A single tyrosine, lying on a strand near two isoleucines, marks a hydrophobic patch in an otherwise highly charged site on an IMPACT family protein from Peptoniphilus. The binder is an antibody Fv, with VH and VL each numbered sequentially. All structures and binding effects here are computed, not measured.

Target sequence: MYNSILKNGKAEIEIKKSIFIGRAFFVKSEDEALEILKNIKELERSATHNCHAYIIGEDGLTQRYSDDGEPSGTAGIPMLEVLKKEEMKNVLVIVTRYF

Starting design: VH: EVQLVESGGGLVQPGGSLRLSCAASGFDDDFPLSNWVRQAPGKGLEWVANIFRSGSITYYVDSVRGRFTISRDNAKNSLYLQMNSLRAEDTAVYYCAREAPPKGGPPSLSLLYWGQGTLVTVSS VL: DIQMTQSPSTLSASVGDRVTITCRASQSLFRDLAWYQQKPRKAPKLLIYKASNLQSGVPSRFSGSGSGTEFTLTISSLQPDDFATYYCQQTVSFPYTFGGGTKVEIK

The two are predicted to dock like this:
Amino acid sequence: MYNSILKNGKAEIEIKKSIFIGRAFFVKSEDEALEILKNIKELERSATHNCHAYIIGEDGLTQRYSDDGEPSGTAGIPMLEVLKKEEMKNVLVIVTRYF
Amino acid sequence: EVQLVESGGGLVQPGGSLRLSCAASGFDDDFPLSNWVRQAPGKGLEWVANIFRSGSITYYVDSVRGRFTISRDNAKNSLYLQMNSLRAEDTAVYYCAREAPPKGGPPSLSLLYWGQGTLVTVSS
Amino acid sequence: DIQMTQSPSTLSASVGDRVTITCRASQSLFRDLAWYQQKPRKAPKLLIYKASNLQSGVPSRFSGSGSGTEFTLTISSLQPDDFATYYCQQTVSFPYTFGGGTKVEIK
């Protein structure tokens, strides 16, 4: 048994003049996650970073993250840790940052 | 000059099919999204579907999911809407529309460019 | 889906009046809201993006405000060219829903 999301979501916040946009997507496969990520990177092509994390499969064995140019371990790992703590599967999260 | 031109509307019986086309010209930016929006006579605007540049990621309003298919041909700078199993409530003017390209900062996703629309009438 | 409730549905006003149109969302949009103007048999025209930014070429008597779940479009001094129907649209999540429209009529 695992948790996932019912609807794709988006949220935006501003912290110290940086704009952060978070998105969450239900994904059935790694290929789907990577294709969505590619499209979001094109949409947000002016952003400084588009960091991501995903967990796919009921077993959760397919896990990936990227800091996308943020300092190592500062974005993708925290995002992945949230997904793991909430026992989320078949979810891609993307955090876009504008400087 | 930036221009979007829809075609393919017409009169069709319930259960029938139509294919709408939207030809784009004058765009220097390859913004990744393209949209269909419709308006039933005397009614408000309804977003119908969009498609990313890759052509593999699409979204639809629930009322058309499974019946309508959005597609694009990037080489021809064209957008399509295949409409199957048409119903009376699908009667509307159909517009293609595109967002403004981002100019730094997050894209607005607001629809800046619109075609003139093409009328689809679904009636016995 | 995000429900967009626009009010009033019809508004009668005179040239020179200050006109305010309200759009409410069923969940927070932050600032991801657009306003459009539409005249009969014409395509919509973008007026305001990201809640408060005036699109190039739009007269400065138009302004937008709000964030979260409540937004307003204001016309500071209504002109003859402004008699039209106005729509809001959320751009947070698909489907990108529109409000029901506000028809601004001459009194």
């Amino acid at each position: 048994m695992y948790n996932s999301i019912l609807k794709n979501g988006k949220a935006e916040i501003e912290i110290k003049k940086s704009i952060f946009i978070g998105r969450a997507f239900f994904v059935k496969s790694e290929d789907e996650a990577l294709e969505i990520l590619k499209n979001i990177k094109e949409l947000e092509r002016s952003a400084t970073h588009n960091c991501h994390a995903y967990i796919i499969g009921e077993d959760g064995l397919t896990q990936r993250y990227s800091d996308d140019g943020e300092p190592s371990g500062t974005a993708g790992i925290p995002m992945l840790e949230v997904l793991k703590k909430e026992e989320m599967k078949n979810v891609l999260v993307i955090v876009t940052r504008y400087f | 000059e930036v221009q979007l031109v829809e075609s393919g509307g017409g009169l069709v019986q319930p259960g029938g099919s139509l294919r709408l086309s939207c030809a784009a010209s004058g765009f220097d930016d390859d913004f990744p999204l393209s949209n269909w929006v419709r308006q039933a006579p005397g009614k408000g605007l309804e977003w119908v579907a969009n498609i990313f540049r890759s052509g593999s990621i699409t979204y639809y309003v629930d009322s058309v999911r499974g019946r309508f298919t959005i597609s694009r041909d990037n080489a021809k700078n064209s957008l399509y809407l295949q409409m199957n199993s048409l119903r009376a409530e699908d009667t509307a003017v159909y517009y293609c529309a595109r967002e403004a390209p981002p100019k730094g900062g997050p894209p607005s996703l607001s629809l800046l460019y619109w075609g003139q629309g093409t009328l689809v009438t679904v009636s016995s | 889906d995000i429900q967009m409730t626009q009010s009033p549905s019809t508004l009668s006003a005179s040239v020179g009046d200050r006109v305010t149109i309200t759009c409410r969302a069923s969940q927070s949009l932050f600032r991801d809201l657009a306003w459009y103007q539409q005249k009969p048999r014409k395509a919509p025209k973008l007026l305001i993006y990201k809640a408060s930014n005036l699109q190039s070429g739009v007269p400065s008597r138009f302004s937008g405000s709000g964030s979260g779940t409540e937004f307003t479009l204001t016309i500071s001094s209504l002109q003859p060219d402004d008699f039209a129907t106005y729509y809001c649209q959320q751009t947070v999540s698909f489907p990108y829903t529109f409000g029901g429209g506000t028809k601004v009529e001459i009194k």

At the start, VH P106 in CDR-H3 rests on that patch, formed by target Y98, I19 and I21. CDR-H2 meets the target helix running from E35 to E44, while VL faces the strand carrying target K10, A11 and E12. Each candidate is made from the best design so far and compared with it.

The first candidate changes VH D to N at position 30 and P to T at position 106. These substitutions reduce predicted affinity. VH D30 only grazes target R45, whereas P106 fills the hydrophobic patch. The candidate cannot be placed reliably on the target, so its new contacts are unknown.

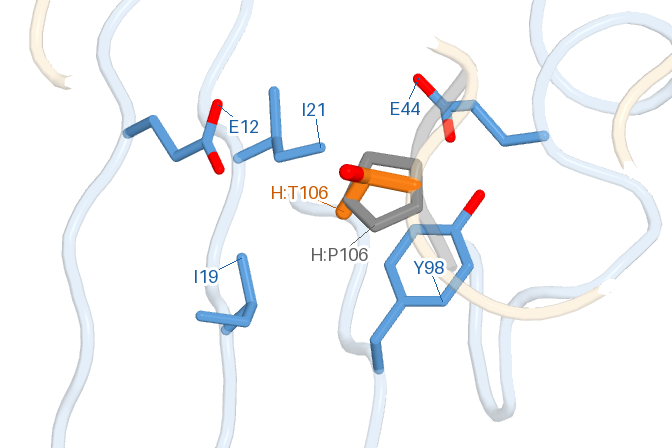
VH P to T at position 106, with target I19, I21 and Y98; old side chains are gray, new ones orange and target residues blue. Each close-up shows one of several predicted models, with close polar atoms joined by dashes; the discussion ignores those that don't recur across predictions.

With VH D to F at position 29 and G to R at position 104 in place, the binder is predicted to match the best design so far. Neither residue at 29 holds a steady contact, and R104 only brushes target S46, as glycine does. Added bulk seems to achieve little away from the surface, and the starting design stays.

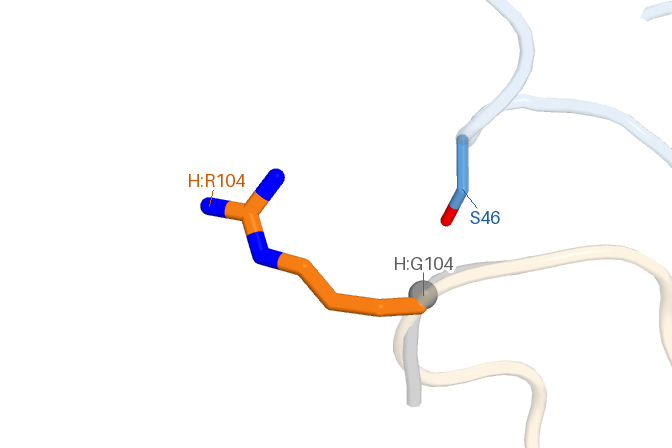
VH G to R at position 104, with target S46.

Once VL F to W at position 30 and V to I at position 92 are made, the binder is expected to grip the target more loosely. The original side chains lie against target E12 and K10, respectively. Both replacements are larger, but without a trustworthy pose we cannot tell whether crowding is the cause.

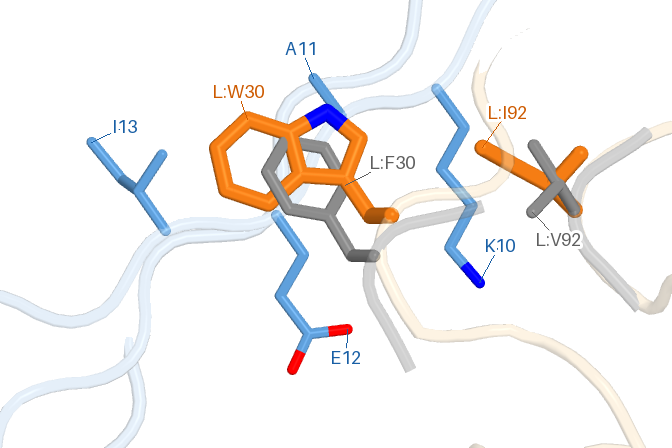
VL F to W at position 30 and V to I at position 92, with target K10, A11 and E12.

Changing VH S to R at position 54 and P to R at position 101 enhances predicted affinity. In CDR-H2, serine's hydrogen bond to target E35 becomes a salt bridge, and the long arginine lies along target K38 and N39, despite the lysine's like charge. In CDR-H3, where proline had no steady contact, R101 hydrogen-bonds to the backbone of target E42 and L43 and leans against R45. Carbonyls near the end of a helix are natural partners for arginine. Either mutation could explain the gain, and both are carried forward.

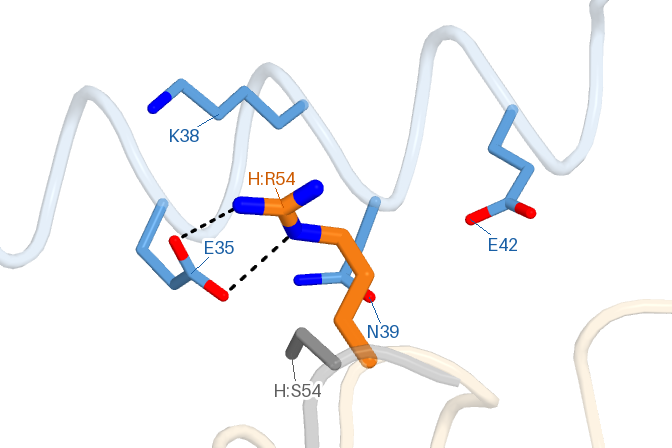
VH S to R at position 54, with target E35, K38, N39 and E42.

With VH R to N at position 53 and P to R at position 106, the binder underperforms the best design so far in the prediction. No dependable pose emerges. Asparagine cannot keep the salt bridge from VH R53 to target E42, and a charged residue at 106 probably suits the hydrophobic patch poorly.

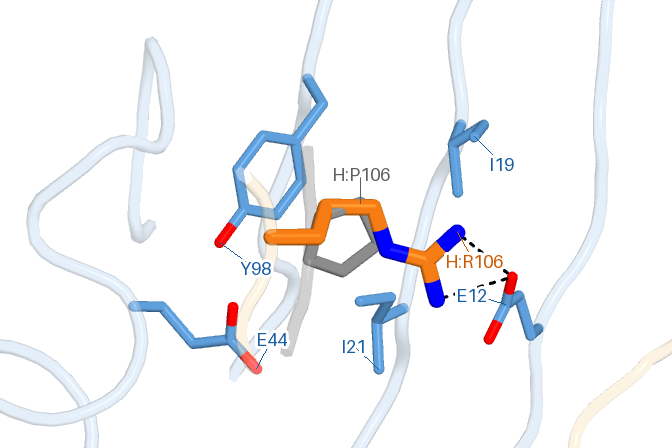
VH P to R at position 106, with target I19, I21 and Y98.

The next candidate combines VH I to L at position 57 with VL F to N at 30, D to E at 32 and V to I at 92. Its modelled grip is about as tight as before. VH L57 shifts from target E35 and I36 to N39. In VL, N30 gives up most of phenylalanine's contact with the strand, E32 loses the salt bridge to target K10 while staying near E12, and I92 skims K10 as valine does. These losses have no evident net cost, and nothing is kept.

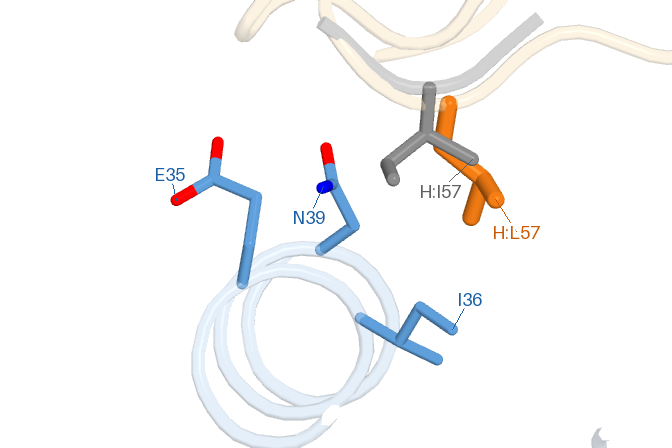
VH I to L at position 57, with target E35, I36 and N39.

Pairing VH I to L at position 57 with VL V to W at position 92 enhances predicted affinity. VH L57 again moves to target N39. In CDR-L3, where valine hardly reached target K10, tryptophan spreads across K10, A11 and E12, and the backbone at 92 hydrogen-bonds to K10. Salt bridges from VL D1 to target K7 and VL K50 to target E12 disappear. Since the leucine also appeared in a neutral candidate, the broad ring is the likelier contributor, though it is not tested alone. Both mutations are kept.

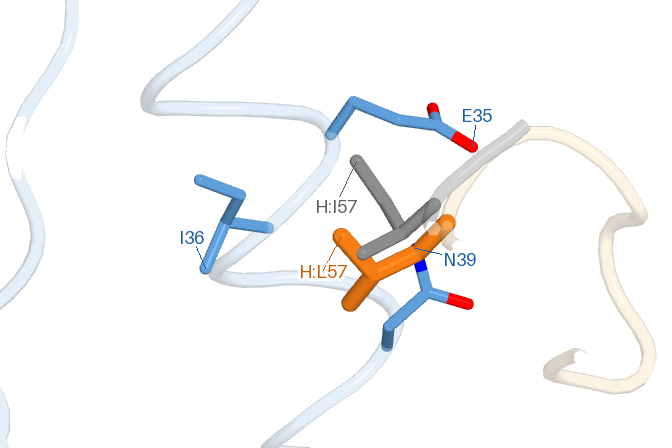
VH I to L at position 57, with target E35, I36 and N39.

With VH R to E at position 53 and L to K at position 57, the binder is predicted to fall far short of the best design so far. Its placement is uncertain, but the charge reversal at 53 would turn a salt bridge with target E42 into repulsion. Lysine also puts a charge where leucine sat against target N39.

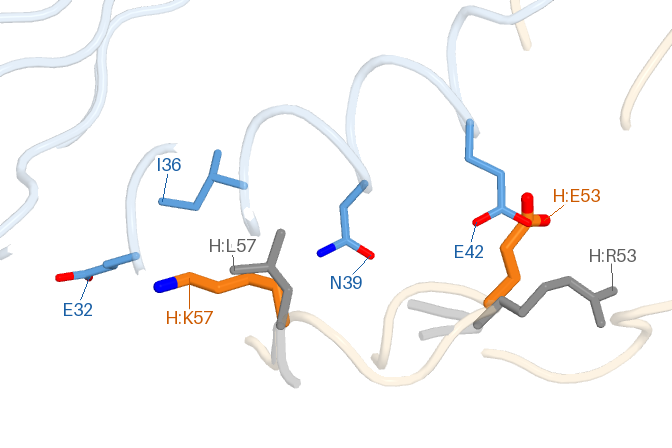
VH L to K at position 57 and R to E at position 53, laid onto the earlier design's pose, with target I36, N39 and E42.

Once VH G to K at position 104 and VL D to Y at position 32 are made, the binder is expected to grip more tightly. VH 104 has no steady contact before or after. In CDR-L1, aspartate bridged to target K10 but sat near the like-charged E12; tyrosine instead lies against E12 and hydrogen-bonds to it. Replacing repulsion with a neutral donor plausibly outweighs the lost bridge, although the mutations are not separated. Both go forward.

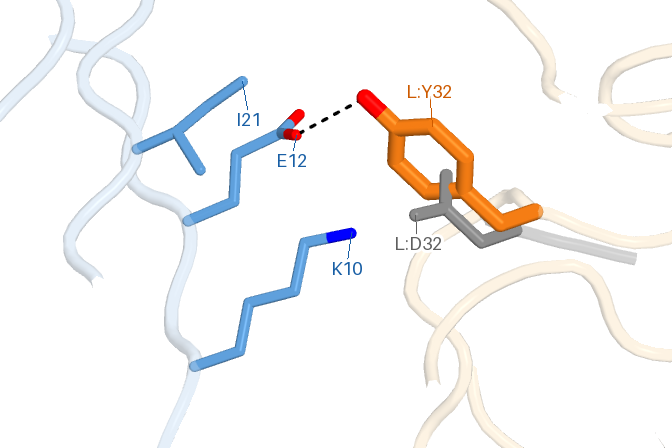
VL D to Y at position 32, with target K10, E12 and I21.

Substituting VH S to T at position 56 and VL L to I at position 29 is neutral with respect to predicted affinity. Threonine keeps serine's hydrogen bond to target E35 and adds one to N39, while VL 29 stays out of contact. An extra hydrogen bond need not bring a gain, and neither mutation is retained here.

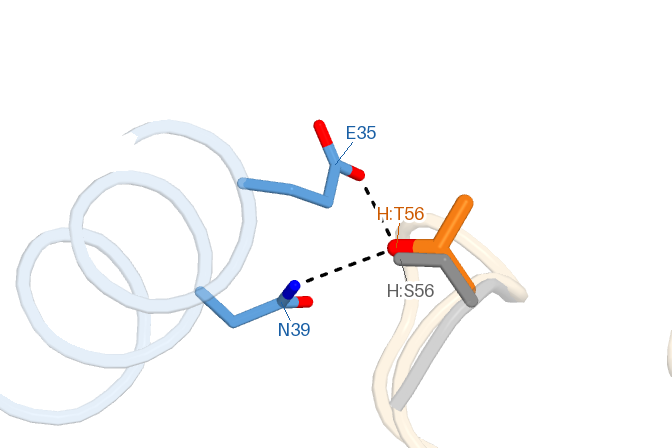
VH S to T at position 56, with target E35 and N39.

With VH R to K at position 53 and VL W to E at position 92, the modelled binder underperforms the best design so far. VH K53 forms a salt bridge to target E42, which arginine no longer makes in the current pose. VL E92, however, scarcely reaches target K10, giving up tryptophan's cover of the strand and the backbone hydrogen bond. That loss probably dominates.

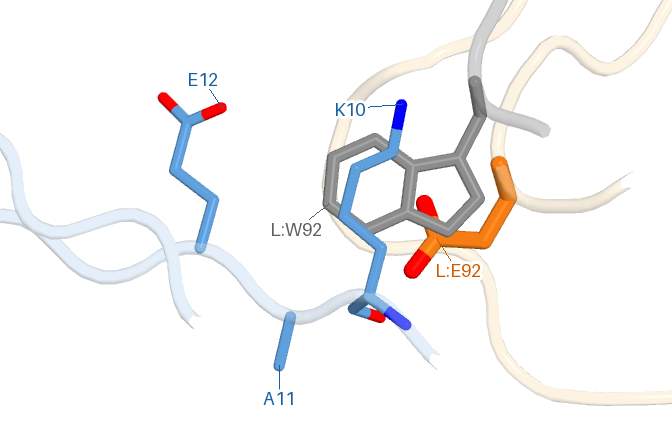
VL W to E at position 92, with target K10, A11 and E12.

Once VH P to I at position 32 and P to W at position 106 are made, the predicted grip is far looser. Isoleucine preserves the CDR-H1 contacts with target E42 and L43. Tryptophan reaches target I19 and Y98 but misses I21, and VH R101 loses its backbone hydrogen bond to target E42. Removing prolines may disturb loop shape, which a larger hydrophobic surface cannot repair.

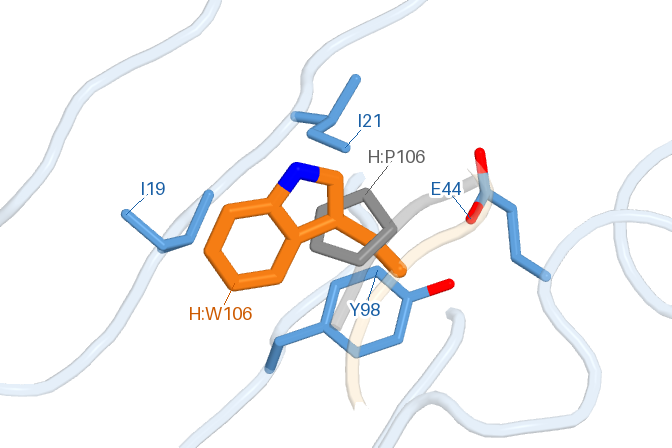
VH P to W at position 106, with target I19, I21 and Y98.

Changing VH D to G at position 29 and L to P at position 57 greatly reduces predicted affinity. By now VH D29 forms a salt bridge with target R45, which glycine cannot keep. Proline still touches target N39, but VH F31, L33 and F52 all leave target L43. Such scattered losses suggest that these backbone-altering mutations shift the loops.

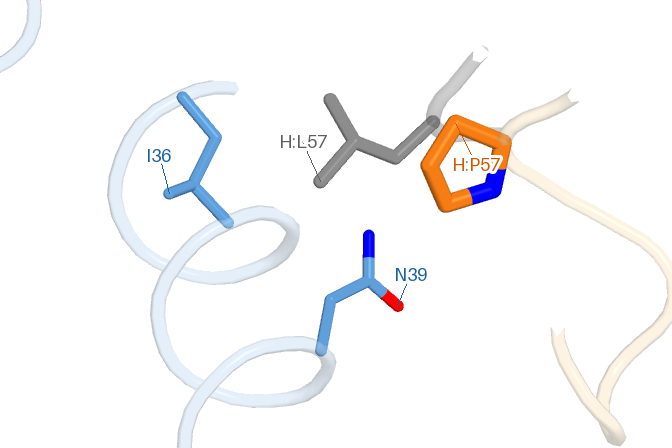
VH L to P at position 57, with target I36 and N39.

Another candidate carries VH F to S at position 52 and R to Q at 54, plus VL F to Y at 30 and Y to M at 32. It is predicted to underperform by a wide margin. VH S52 hydrogen-bonds to target N39 but abandons L43, and VH Q54 keeps only contact with target K38, losing the E35 salt bridge. VL Y30 still meets target E12, whereas VL M32 does not. With VH R101 also losing its backbone hydrogen bonds, no single cause stands out.

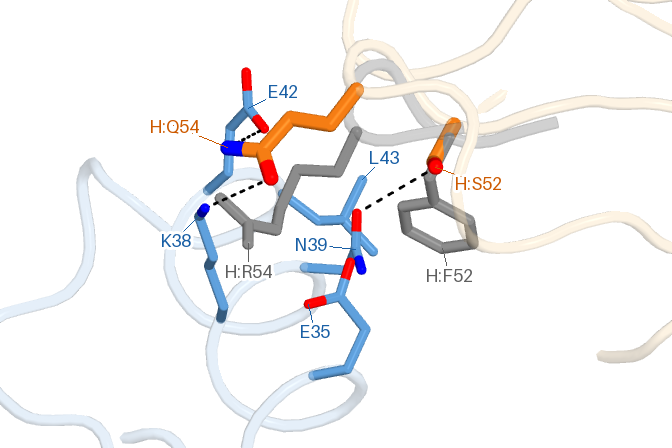
VH R to Q at position 54 and F to S at position 52, with target E35, K38, N39 and L43.

Once VH R to L at position 53, R to K at 54 and L to F at 57 join VL F to I at 30, the expected grip is much looser. VH L53 makes no steady contact, and K54, though still positive, loses the bridge to target E35. VH F57 covers more of the helix and VL I30 stays on target E12, yet this does not compensate. Position 54 seems to need arginine's reach and shape as well as its charge.

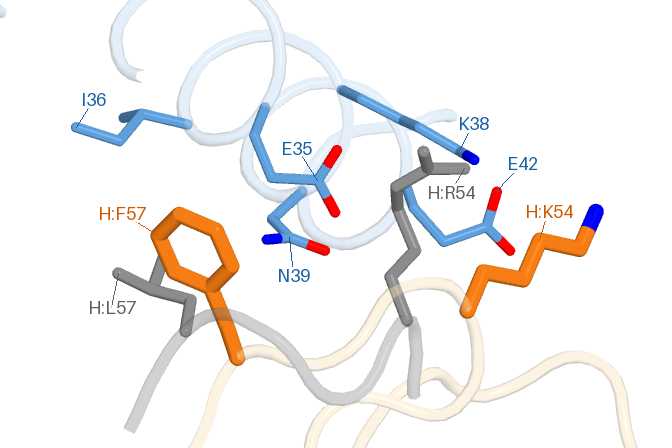
VH R to K at position 54 and L to F at position 57, with target E35, I36, K38 and N39.

Combining VH S to T at position 56, T to S at 58 and E to T at 99 with VL P to L at 95 enhances predicted affinity. VH T56 again hydrogen-bonds to target E35 and N39, but it did so in a neutral candidate too. The other mutated positions make no steady contact. Elsewhere, VH R101 gains a salt bridge to target E42 and VL F94 meets target R23, while CDR-H1 loses some contact with the helix. The benefit may therefore be indirect, through loop positioning. All four mutations are kept.

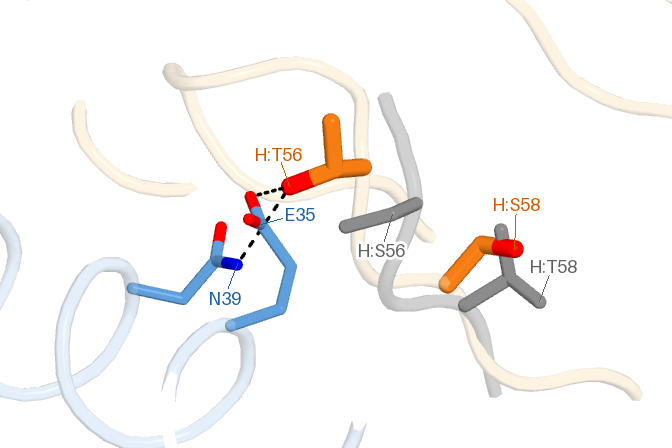
VH S to T at position 56 and T to S at position 58, with target E35 and N39.

With VH L to Y at position 57 and P to E at 106, plus VL F to Y at 30 and W to M at 92, the binder is predicted to trail the best design so far badly. The tyrosines add contacts, VH Y57 with target I36 and VL Y30 with target A11 and the E12 backbone. But VH E106 loses target I19 and brings a negative charge near E12, while VL M92 holds only target K10. Repulsion and thinner cover of the strand are plausible causes.

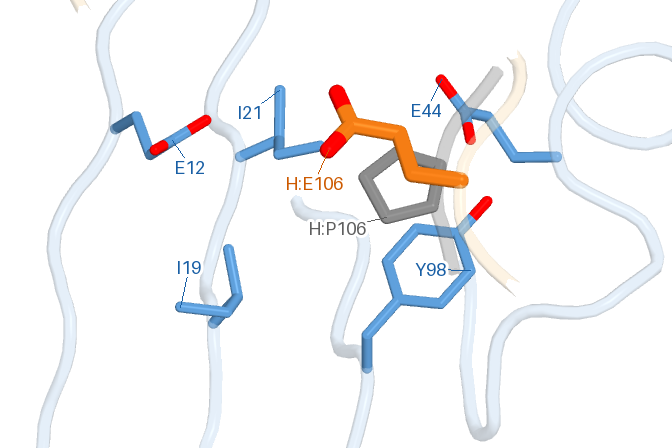
VH P to E at position 106, with target E12, I19, I21 and Y98.

Once VH Y to W at position 59 and P to G at position 106 are made, the modelled grip is looser. Tryptophan settles against target F25, which tyrosine only grazed. Glycine, however, leaves target I19 and I21 and hardly reaches Y98. Vacating the patch and making the loop more flexible probably cost more than the new contact returns.

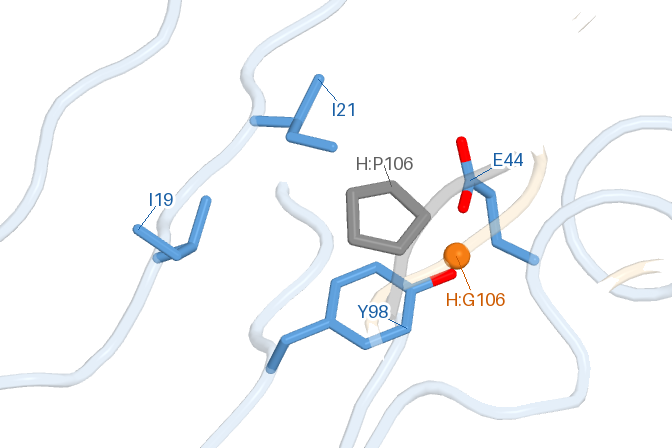
VH P to G at position 106, with target I19, I21 and Y98.

The best design overall is thus the candidate that introduces VH T56, S58 and T99 with VL L95. It inherits VH R54, L57, R101 and K104 and VL Y32 and W92. It is predicted to bind far better than the start, with a confidently modelled interface.

Final design: VH: EVQLVESGGGLVQPGGSLRLSCAASGFDDDFPLSNWVRQAPGKGLEWVANIFRRGTLSYYVDSVRGRFTISRDNAKNSLYLQMNSLRAEDTAVYYCARTARPKKGPPSLSLLYWGQGTLVTVSS VL: DIQMTQSPSTLSASVGDRVTITCRASQSLFRYLAWYQQKPRKAPKLLIYKASNLQSGVPSRFSGSGSGTEFTLTISSLQPDDFATYYCQQTWSFLYTFGGGTKVEIK

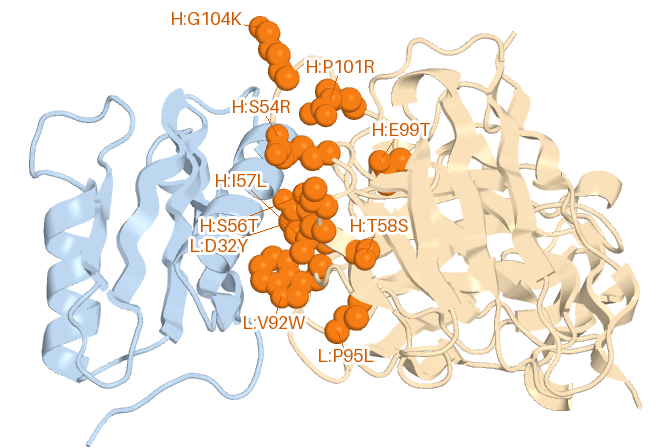
The whole final complex, with the target pale blue, the binder pale orange and side chains that differ from the start as orange spheres.

Along the target helix, the predictions favor arginine at VH 54 for E35 and at VH 101 for E42 and the nearby backbone. They also favor a small hydroxyl residue at VH 56, leucine at VH 57 against N39, and phenylalanine at VH 52 over N39 and L43. On the target's K10 to E12 strand they favor aromatic rings, with tryptophan at VL 92 and tyrosine at VL 32 beside the original VL F30. The patch of target I19, I21 and Y98 appears to want compact, rigid proline at VH 106: every candidate replacing it fares worse, though always alongside other mutations. The predictions argue against acidic side chains facing target E12 or E42, proline at VH 57, and trading these arginines and rings for smaller residues.